Mutating an antibody Fv against a c-type cytochrome

The target was a c-type cytochrome from Leptothrix ochracea, possibly one domain of it.

Target sequence: MISRSIPAMLWMAIWLTACAPSAPTGADANDKVQVQLGKTIYAQRCASCHGAALEGQPEWQSRKADGKLPAPPHDGSGHTWHHDDKTLFEITQNGLEKYAGPNYATDMPRFAGVLSPAETWAVLAYIKSTWPTDVAQHQRSLNR

Starting Fv, with heavy (HC) and light (LC) chains each numbered sequentially: VH: QITLKESGPTLVKPTQTLTLTCTVSGFSLLLAYIHWIRQPPGKALEWLGVIIPDSYTKYNAAFMSRLTITKDNSKNQVVLTMNNMDPVDTATYYCARQFEGPPEIDYWGQGTLVTVSS VL: DIQMTQSPSSLSASVGDRVTITCKASQDIKKKLAWYQQKPGKAPKLLIYDASKRYTGVPDRFSGSGYGTDFTFTISSLQPEDIATYFCQQYRSKPYTFGQGTKLEIK

The predicted pose of the binder on its target:
């Protein structure tokens, strides 16, 4: 009756991995756990360029001498909220070339392989959670 | 390669409605403003209006009563409609891109001649 | 509306010459001014934005200066391929408005 202990340990390990919660499939600004994760990641990965207060860089609407744009605000003064969640996710993961054109020069990195999809949704949830009500309502209407 | 191409050239009779299609390639309308601009023969360019990524429009007040700009992101098309055409509306019509963020227009179509005559 | 007055309306110069074109705005536009080059039958090309910044790929013989209402566009050493019409545009406020253009010829 002792030969059953090894199979039970393997089954217990499988059960522990099977209990993992499902990965998020979107950004929810009302999910406090997702927002807190996003705030931490934003501080680590985004704030040095986009600002700790989401304010962006000075003169963000003007190309620099090298032709690259400064980091825009992610608050209501920027244009992040003009786009649906799927577009924001794709830009964050895969970059701007599909949208801006071939050979687009930018200092915004591609976060695929650096941030998981779940972490990317969390950053977006945090950013969205900072928006005034009218900005949030406008952006929500783009997701229908 | 970034391109914009206006449909036409077009001959329109007075009072008829003009419809121009701008077909874009090499970028996405999801992050672009598309402007319509015209040049009457021997005159300066005139800005007609703009459509932005979320389909909001802004029109020149001089034309807004007869001007509509729409788009179809999946077809890469922006459509200008101008009602009640008059011979003074004879011009070369351009569509032009502004990438979201900076306010300058960076790419233009080659233009299309619209002639309004009986 | 902001009026843009461009001068001269036409200009003839030799290869190697310094060429200067001016634009005057009827109101303060700060630095929100662009310069375009348009060759016959071709799309306009952006050369200068924010009054003085060269767009990507634009040769360094093209430059701009100015702030407020008075703006200057310069070709430091005219080349044969620079035959075109040049025009300014303000983008400080809508409607955007344009200078009437300067036709540049080589002599």
């Amino acid at each position: 009756m002792i030969s059953r202990s090894i199979p039970a340990m393997l089954w217990m390990a499988i059960w522990l991995t099977a209990c993992a919660p499902s990965a998020p499939t979107g950004a929810d600004a009302n999910d406090k756990v997702q927002v807190q994760l996003g705030k931490t990641i934003y501080a680590q990965r985004c704030a040095s360029c986009h600002g700790a207060a989401l304010e962006g860089q000075p003169e963000w609407q003007s190309r620099k001498a090298d032709g690259k744009l400064p980091a825009p605000p992610h608050d209501g003064s920027g244009h992040t909220w003009h786009h649906d969640d799927k577009t924001l996710f794709e830009i964050t993961q895969n970059g701007l070339e599909k949208y801006a054109g071939p050979n687009y020069a930018t200092d915004m990195p591609r976060f695929a392989g650096v941030l998981s999809p779940a972490e990317t949704w969390a950053v977006l949830a945090y950013i969205k959670s900072t928006w005034p009500t009218d900005v949030a309502q406008h952006q929500r209407s783009l997701n229908r | 390669q970034i391109t914009l191409k206006e449909s036409g050239p077009t001959l329109v009779k007075p009072t008829q409605t003009l419809t121009l299609t701008c077909t874009v390639s090499g970028f996405s309308l999801l992050l672009a403003y598309i402007h319509w601009i015209r040049q009457p023969p021997g005159k300066a360019l005139e800005w007609l209006g703009v459509i932005i990524p979320d389909s909001y429009t802004k029109y020149n007040a001089a034309f807004m009563s007869r001007l509509t700009i729409t788009k179809d992101n999946s077809k890469n098309q922006v459509v200008l409609t101008m009602n009640n055409m008059d011979p003074v509306d004879t011009a070369t019509y351009y569509c032009a891109r502004q990438f979201e963020g900076p306010p300058e227009i960076d790419y233009w179509g080659q233009g299309t001649l619209v002639t309004v005559s009986s | 509306d902001i009026q843009m007055t461009q001068s001269p309306s036409s200009l003839s110069a030799s290869v190697g010459d310094r060429v200067t074109i001016t634009c005057k705005a009827s109101q303060d536009i700060k630095k929100k001014l662009a310069w375009y080059q348009q060759k016959p039958g071709k799309a306009p090309k952006l050369l200068i934005y924010d009054a003085s910044k060269r767009y990507t790929g634009v040769p360094d013989r093209f430059s701009g200066s100015g702030y407020g209402t008075d703006f200057t566009f310069t070709i430091s050493s005219l080349q044969p391929e620079d035959i075109a019409t040049y025009f300014c545009q303000q983008y400080r406020s809508k409607p955007y408005t344009f200078g009437q253009g300067t036709k540049l010829e080589i002599k």

All structures and binding effects described here, however plausible, were computed rather than measured.

1. The first candidate combined HC D106N and LC Y55H. HC Asp106, in CDR-H3, had formed a salt bridge with target Arg63, which LC Tyr55 in CDR-L2 only grazed. The pair was disfavored by the calculation relative to the start. HC Asn106 hardly reached the arginine, and LC His55 had no stable target contact. Losing the charge pair probably contributed, though neither mutation was tested alone.

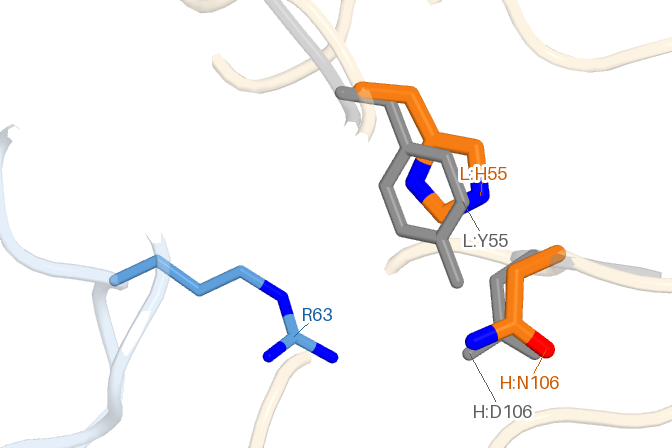
HC D106N and LC Y55H near target Arg63, with old side chains gray, new ones orange and target residues blue. In every panel, a dashed line is a polar contact in that particular model; the description keeps to bonds found in a majority of the models.

2. HC K58D and HC P103D were made on the starting design. HC Lys58 in CDR-H2 had no lasting target contact, and HC Pro103 in CDR-H3 brushed target Gln61. The calculation disfavored this candidate. Neither aspartate found a new partner, while HC Phe99 gained contact with target Tyr99. The contacts did not explain the decline.

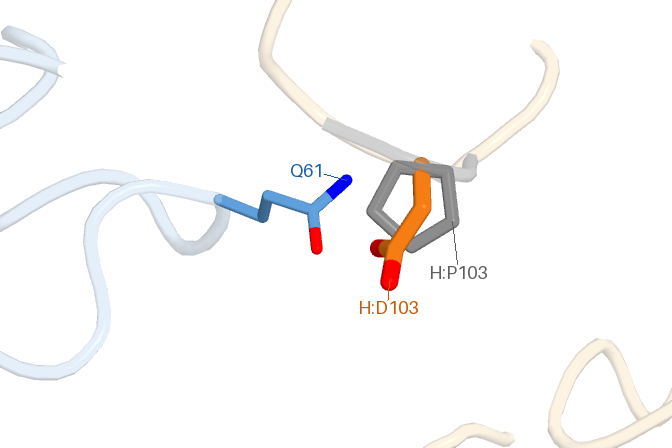
HC P103D beside target Gln61.

3. Next came HC F99M and HC G101N, both in CDR-H3. HC Phe99 had rested against target Ala100 and Tyr104, and the HC Gly101 backbone had hydrogen-bonded to target Gln61. The calculation showed no clear preference, so the starting design stayed. HC Met99 kept the same partners, while HC Asn101 gained packing and backbone-mediated hydrogen bonds with target Trp60 and Tyr104. Losses elsewhere, including the HC Asp106 salt bridge, may have offset these gains.

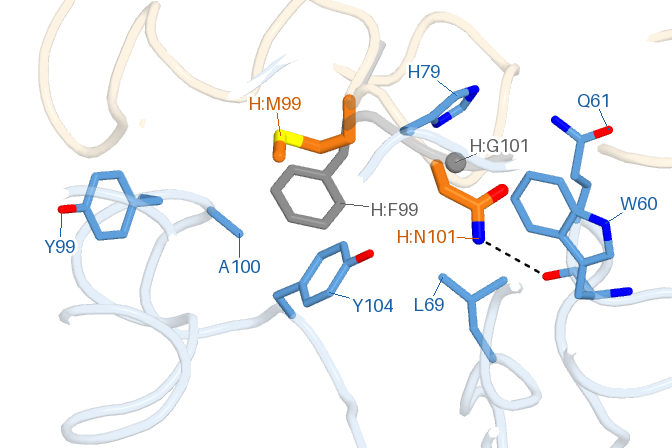
HC F99M and HC G101N among target Trp60, Gln61, Ala100 and Tyr104.

4. This candidate paired HC F27Q in CDR-H1 with HC P102W in CDR-H3. HC Phe27 had skimmed target Lys98 through Gly101, and HC Pro102 had lain against target Arg63 and Leu69. It was strongly disfavored. HC Gln27 bonded to the backbone of target Tyr99 and HC Trp102 reached target Tyr104, but the HC Ser28 backbone bond and HC Asp106 salt bridge disappeared. The new side chains may have made their contacts by displacing neighbors.

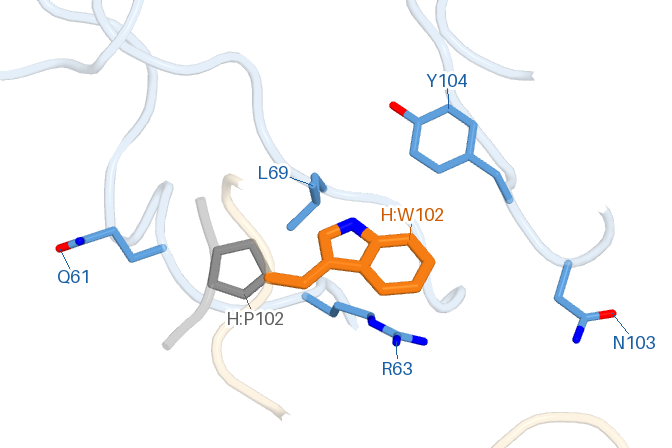
HC P102W with target Arg63, Leu69 and Tyr104.

5. HC S28F was tried with LC K53W. HC Ser28 in CDR-H1 had sat against target Tyr99, their backbones hydrogen-bonded, and LC Lys53 in CDR-L2 had bonded to the backbone of target Arg63. The calculation disfavored the pair by a wide margin. The complex could not be modelled reliably, leaving the new contacts unknown. A bulky ring may have fitted poorly at either site.

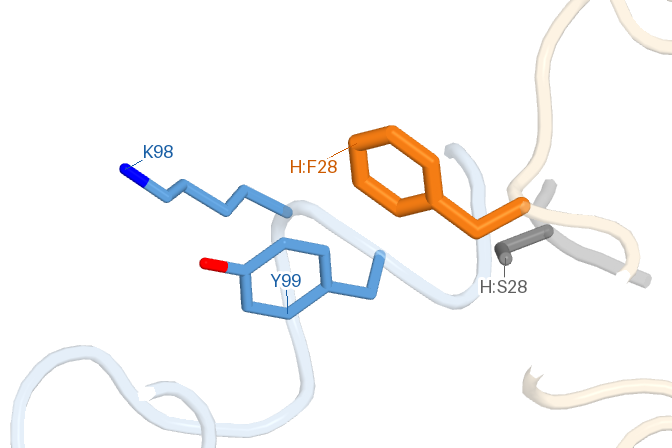
HC S28F near target Lys98 and Tyr99.

6. Still on the starting design, HC P103L was combined with LC K32R in CDR-L1. HC Pro103 had only marginal contact with target Gln61, as had LC Lys32 with target Ser62. This candidate was favored by the calculation and became the best design so far. HC Leu103 settled against target Gln61, and both LC Arg32 and LC Lys31 hydrogen-bonded to target Ser62. Together, leucine's reach and arginine's extra donors probably engaged this loop better, even though the HC Asp106 salt bridge was lost.

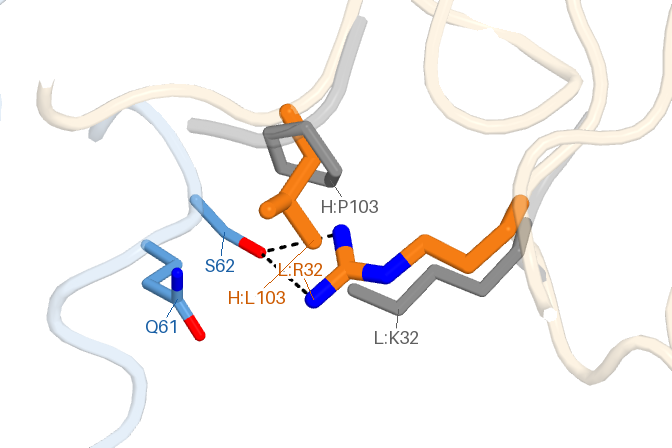
HC P103L and LC K32R beside target Gln61 and Ser62.

7. HC P102G alone removed the proline ring that had leaned on target Arg63 and Leu69. The calculation favored it, and it was carried forward. HC Gly102 touched the target only lightly and no new interaction appeared, so contacts did not account for the gain. Glycine's backbone freedom may have let CDR-H3 sit with less strain.

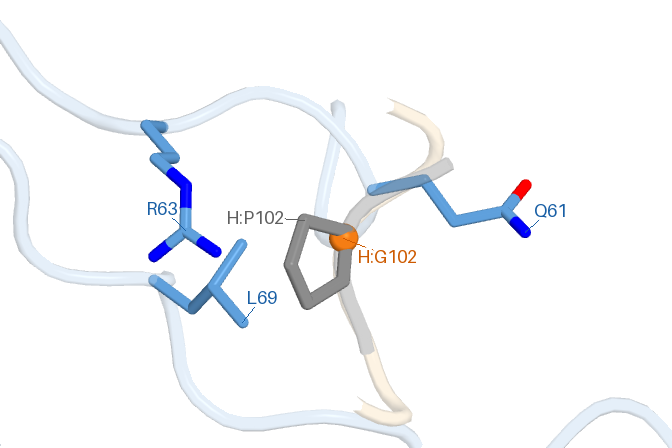
HC P102G with target Gln61, Arg63 and Leu69.

8. HC G101D changed the adjacent glycine, which by then lay in light contact with target Trp60, Gln61, Leu69 and His79. It was heavily disfavored against the best design so far. HC Asp101 grazed only target Gln61, HC Leu103 shifted onto target Arg63 and Leu69, and HC Glu100 lost its hydrogen bond to target His83. A carboxylate in this confined spot, next to another acid, probably forced the loop to rearrange.

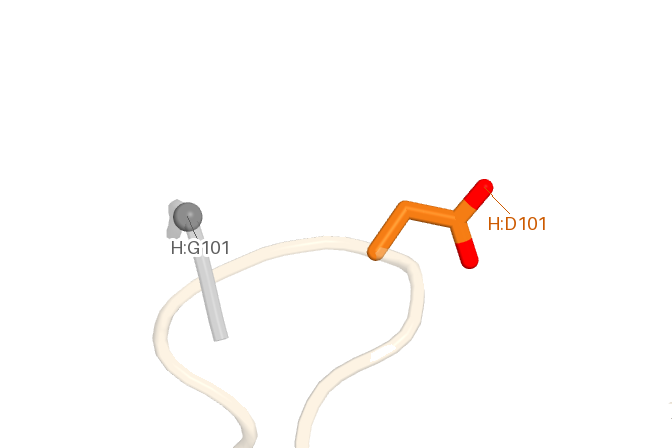
HC G101D, with the old binder laid onto the new pose and no target residue close enough to draw.

9. HC D54G and LC R32S shortened two side chains. HC Asp54 in CDR-H2 had hydrogen-bonded to target His138 and touched target His82 and Leu142, while LC Arg32 had bonded to target Ser62. The calculation disfavored the result. Those contacts largely vanished, as did the bond from LC Lys31 to target Ser62. HC Tyr56 engaged target Trp81 and His138, apparently without making up the difference.

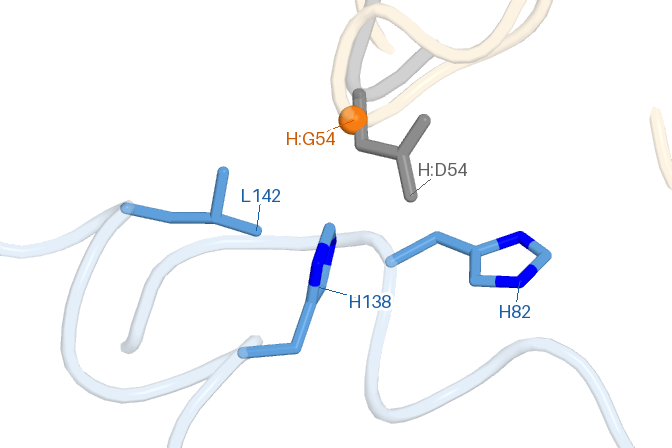
HC D54G near target His82, His138 and Leu142.

10. HC L30R replaced a CDR-H1 leucine that had rested on target Tyr99 and bonded through its backbone to target His83. The mutation was neither favored nor disfavored, and leucine was retained. HC Arg30 reproduced both contacts, presumably because its aliphatic stem could stand in for leucine and the backbone bond needed no particular side chain.

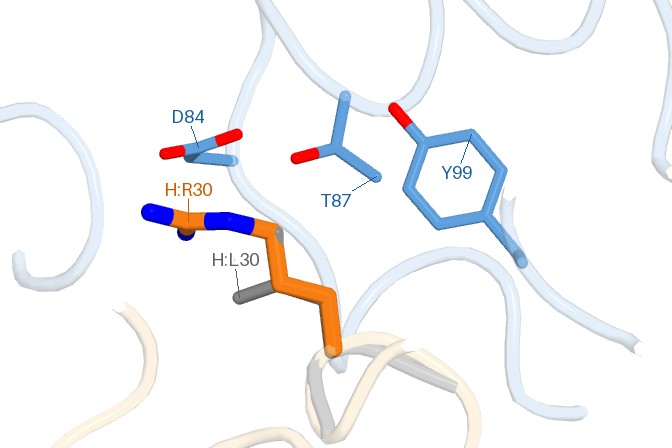
HC L30R with target Asp84, Thr87 and Tyr99.

11. HC S28T and HC F99Y added a methyl and a hydroxyl, respectively. HC Ser28 had held its backbone bond to target Tyr99, and HC Phe99 had nestled against target Tyr99, Ala100 and Tyr104. This pair was disfavored by the calculation. HC Thr28 preserved the serine's contacts, while the new HC tyrosine traded target Tyr99 for target Leu69. Either a hydroxyl in a largely nonpolar patch or threonine's branching could have been responsible.

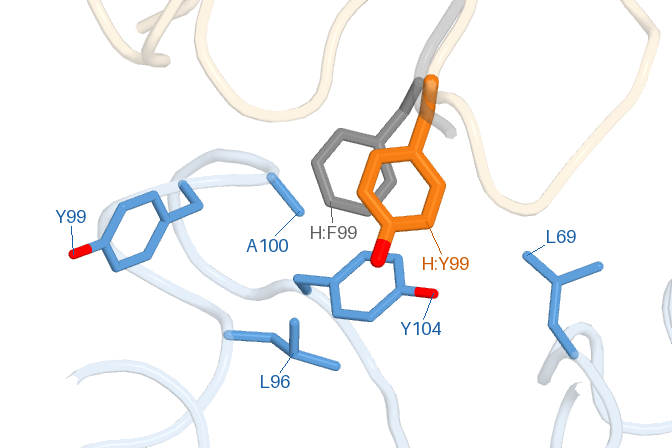
HC F99Y among target Leu69, Tyr99, Ala100 and Tyr104.

12. HC G101N returned on its own, replacing the glycine that skirted target Trp60, Gln61, Leu69 and His79. The calculation disfavored it. HC Asn101 made only glancing contacts, HC Phe99 left target Tyr99, and HC Glu100 bonded to target His79 through its backbone instead of its side chain. Asparagine seemed less disruptive than aspartate, and the neutral result of candidate 3 suggested that its cost depended on the surrounding loop sequence.

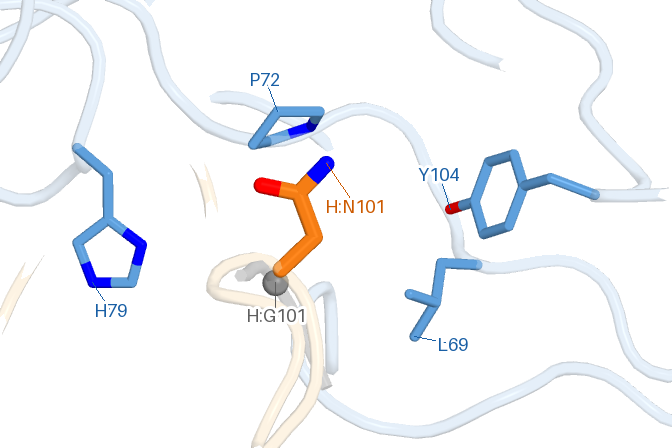
HC G101N near target Leu69, Pro72, His79 and Tyr104.

13. HC Y56R in CDR-H2 and LC Y55E in CDR-L2 replaced two tyrosines that had no persistent target contact. Favored by the calculation, this candidate became the best design so far. HC Arg56 hydrogen-bonded to target His82 and lay against target His138. LC Glu55 formed a salt bridge with target Arg63, and LC Asp50 regained its bond to target Ser62. Recruiting idle positions for polar contacts probably helped, though their separate shares were unknown.

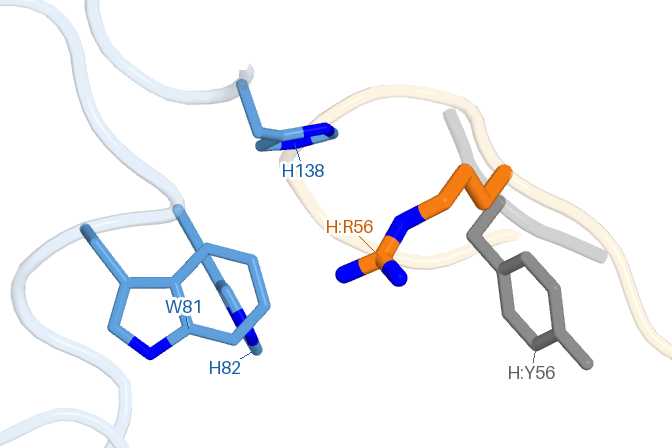
HC Y56R beside target Trp81, His82 and His138.

14. LC D50Y and LC E55K replaced two CDR-L2 acids. LC Asp50 had hydrogen-bonded to target Ser62, and LC Glu55 had paired with target Arg63. The calculation disfavored the combination. LC Tyr50 touched the serine without bonding, LC Lys55 found no regular partner, and LC Lys31 lost its links to target Glu59 and Ser62. Added bulk and a positive charge near the arginine plausibly unsettled this polar network.

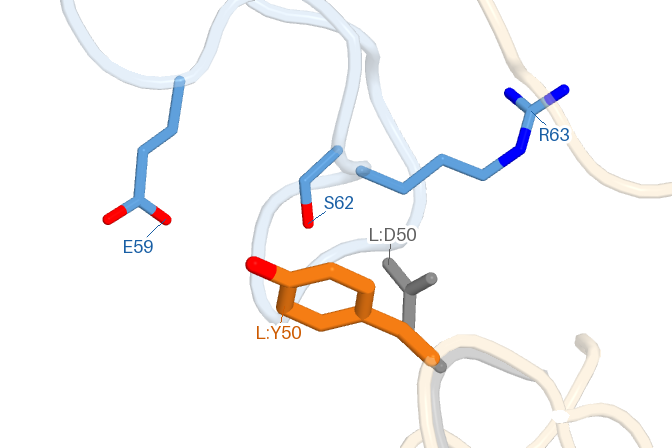
LC D50Y with target Glu59, Ser62 and Arg63.

The best design overall was candidate 13, carrying HC Y56R, P102G and P103L with LC K32R and Y55E. The calculation strongly favored it over the start, and its interface was predicted with confidence.

Final sequence: VH: QITLKESGPTLVKPTQTLTLTCTVSGFSLLLAYIHWIRQPPGKALEWLGVIIPDSRTKYNAAFMSRLTITKDNSKNQVVLTMNNMDPVDTATYYCARQFEGGLEIDYWGQGTLVTVSS VL: DIQMTQSPSSLSASVGDRVTITCKASQDIKKRLAWYQQKPGKAPKLLIYDASKRETGVPDRFSGSGYGTDFTFTISSLQPEDIATYFCQQYRSKPYTFGQGTKLEIK

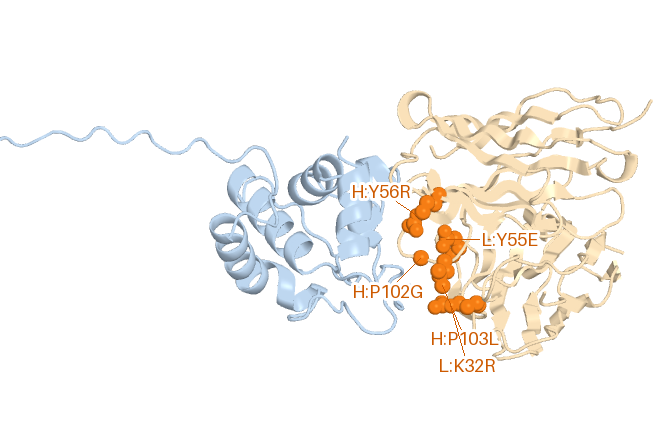
The final complex, with the target pale blue, the binder pale orange and side chains that differ from the start as orange spheres.

The predictions favored polar and charged partners for the target loop from Glu59 to Arg63. Target Arg63 took the acids HC Glu104 and LC Glu55, target Glu59 took LC Lys31, and target Ser62 took hydrogen bonds from LC Lys31, Arg32 and Asp50. HC Leu103 covered target Gln61.

Around target Tyr99, the preferred design offered nonpolar side chains (HC Leu30, Leu31 and Phe99) and the HC Ser28 backbone, although arginine served about as well at HC position 30. The target's histidines took hydrogen-bonding side chains: HC Glu100 for His79 and His83, HC Arg56 for His82, and HC Asp54 for His138.

Single mutations gave the clearest guidance, favoring glycine at HC positions 101 and 102 and arguing especially against aspartate at 101. Paired mutations suggested, less certainly, avoiding large rings at HC 28 and 102 or LC 50 and 53, and avoiding the removal of acids near target Arg63 or of hydrogen-bond partners for target Ser62.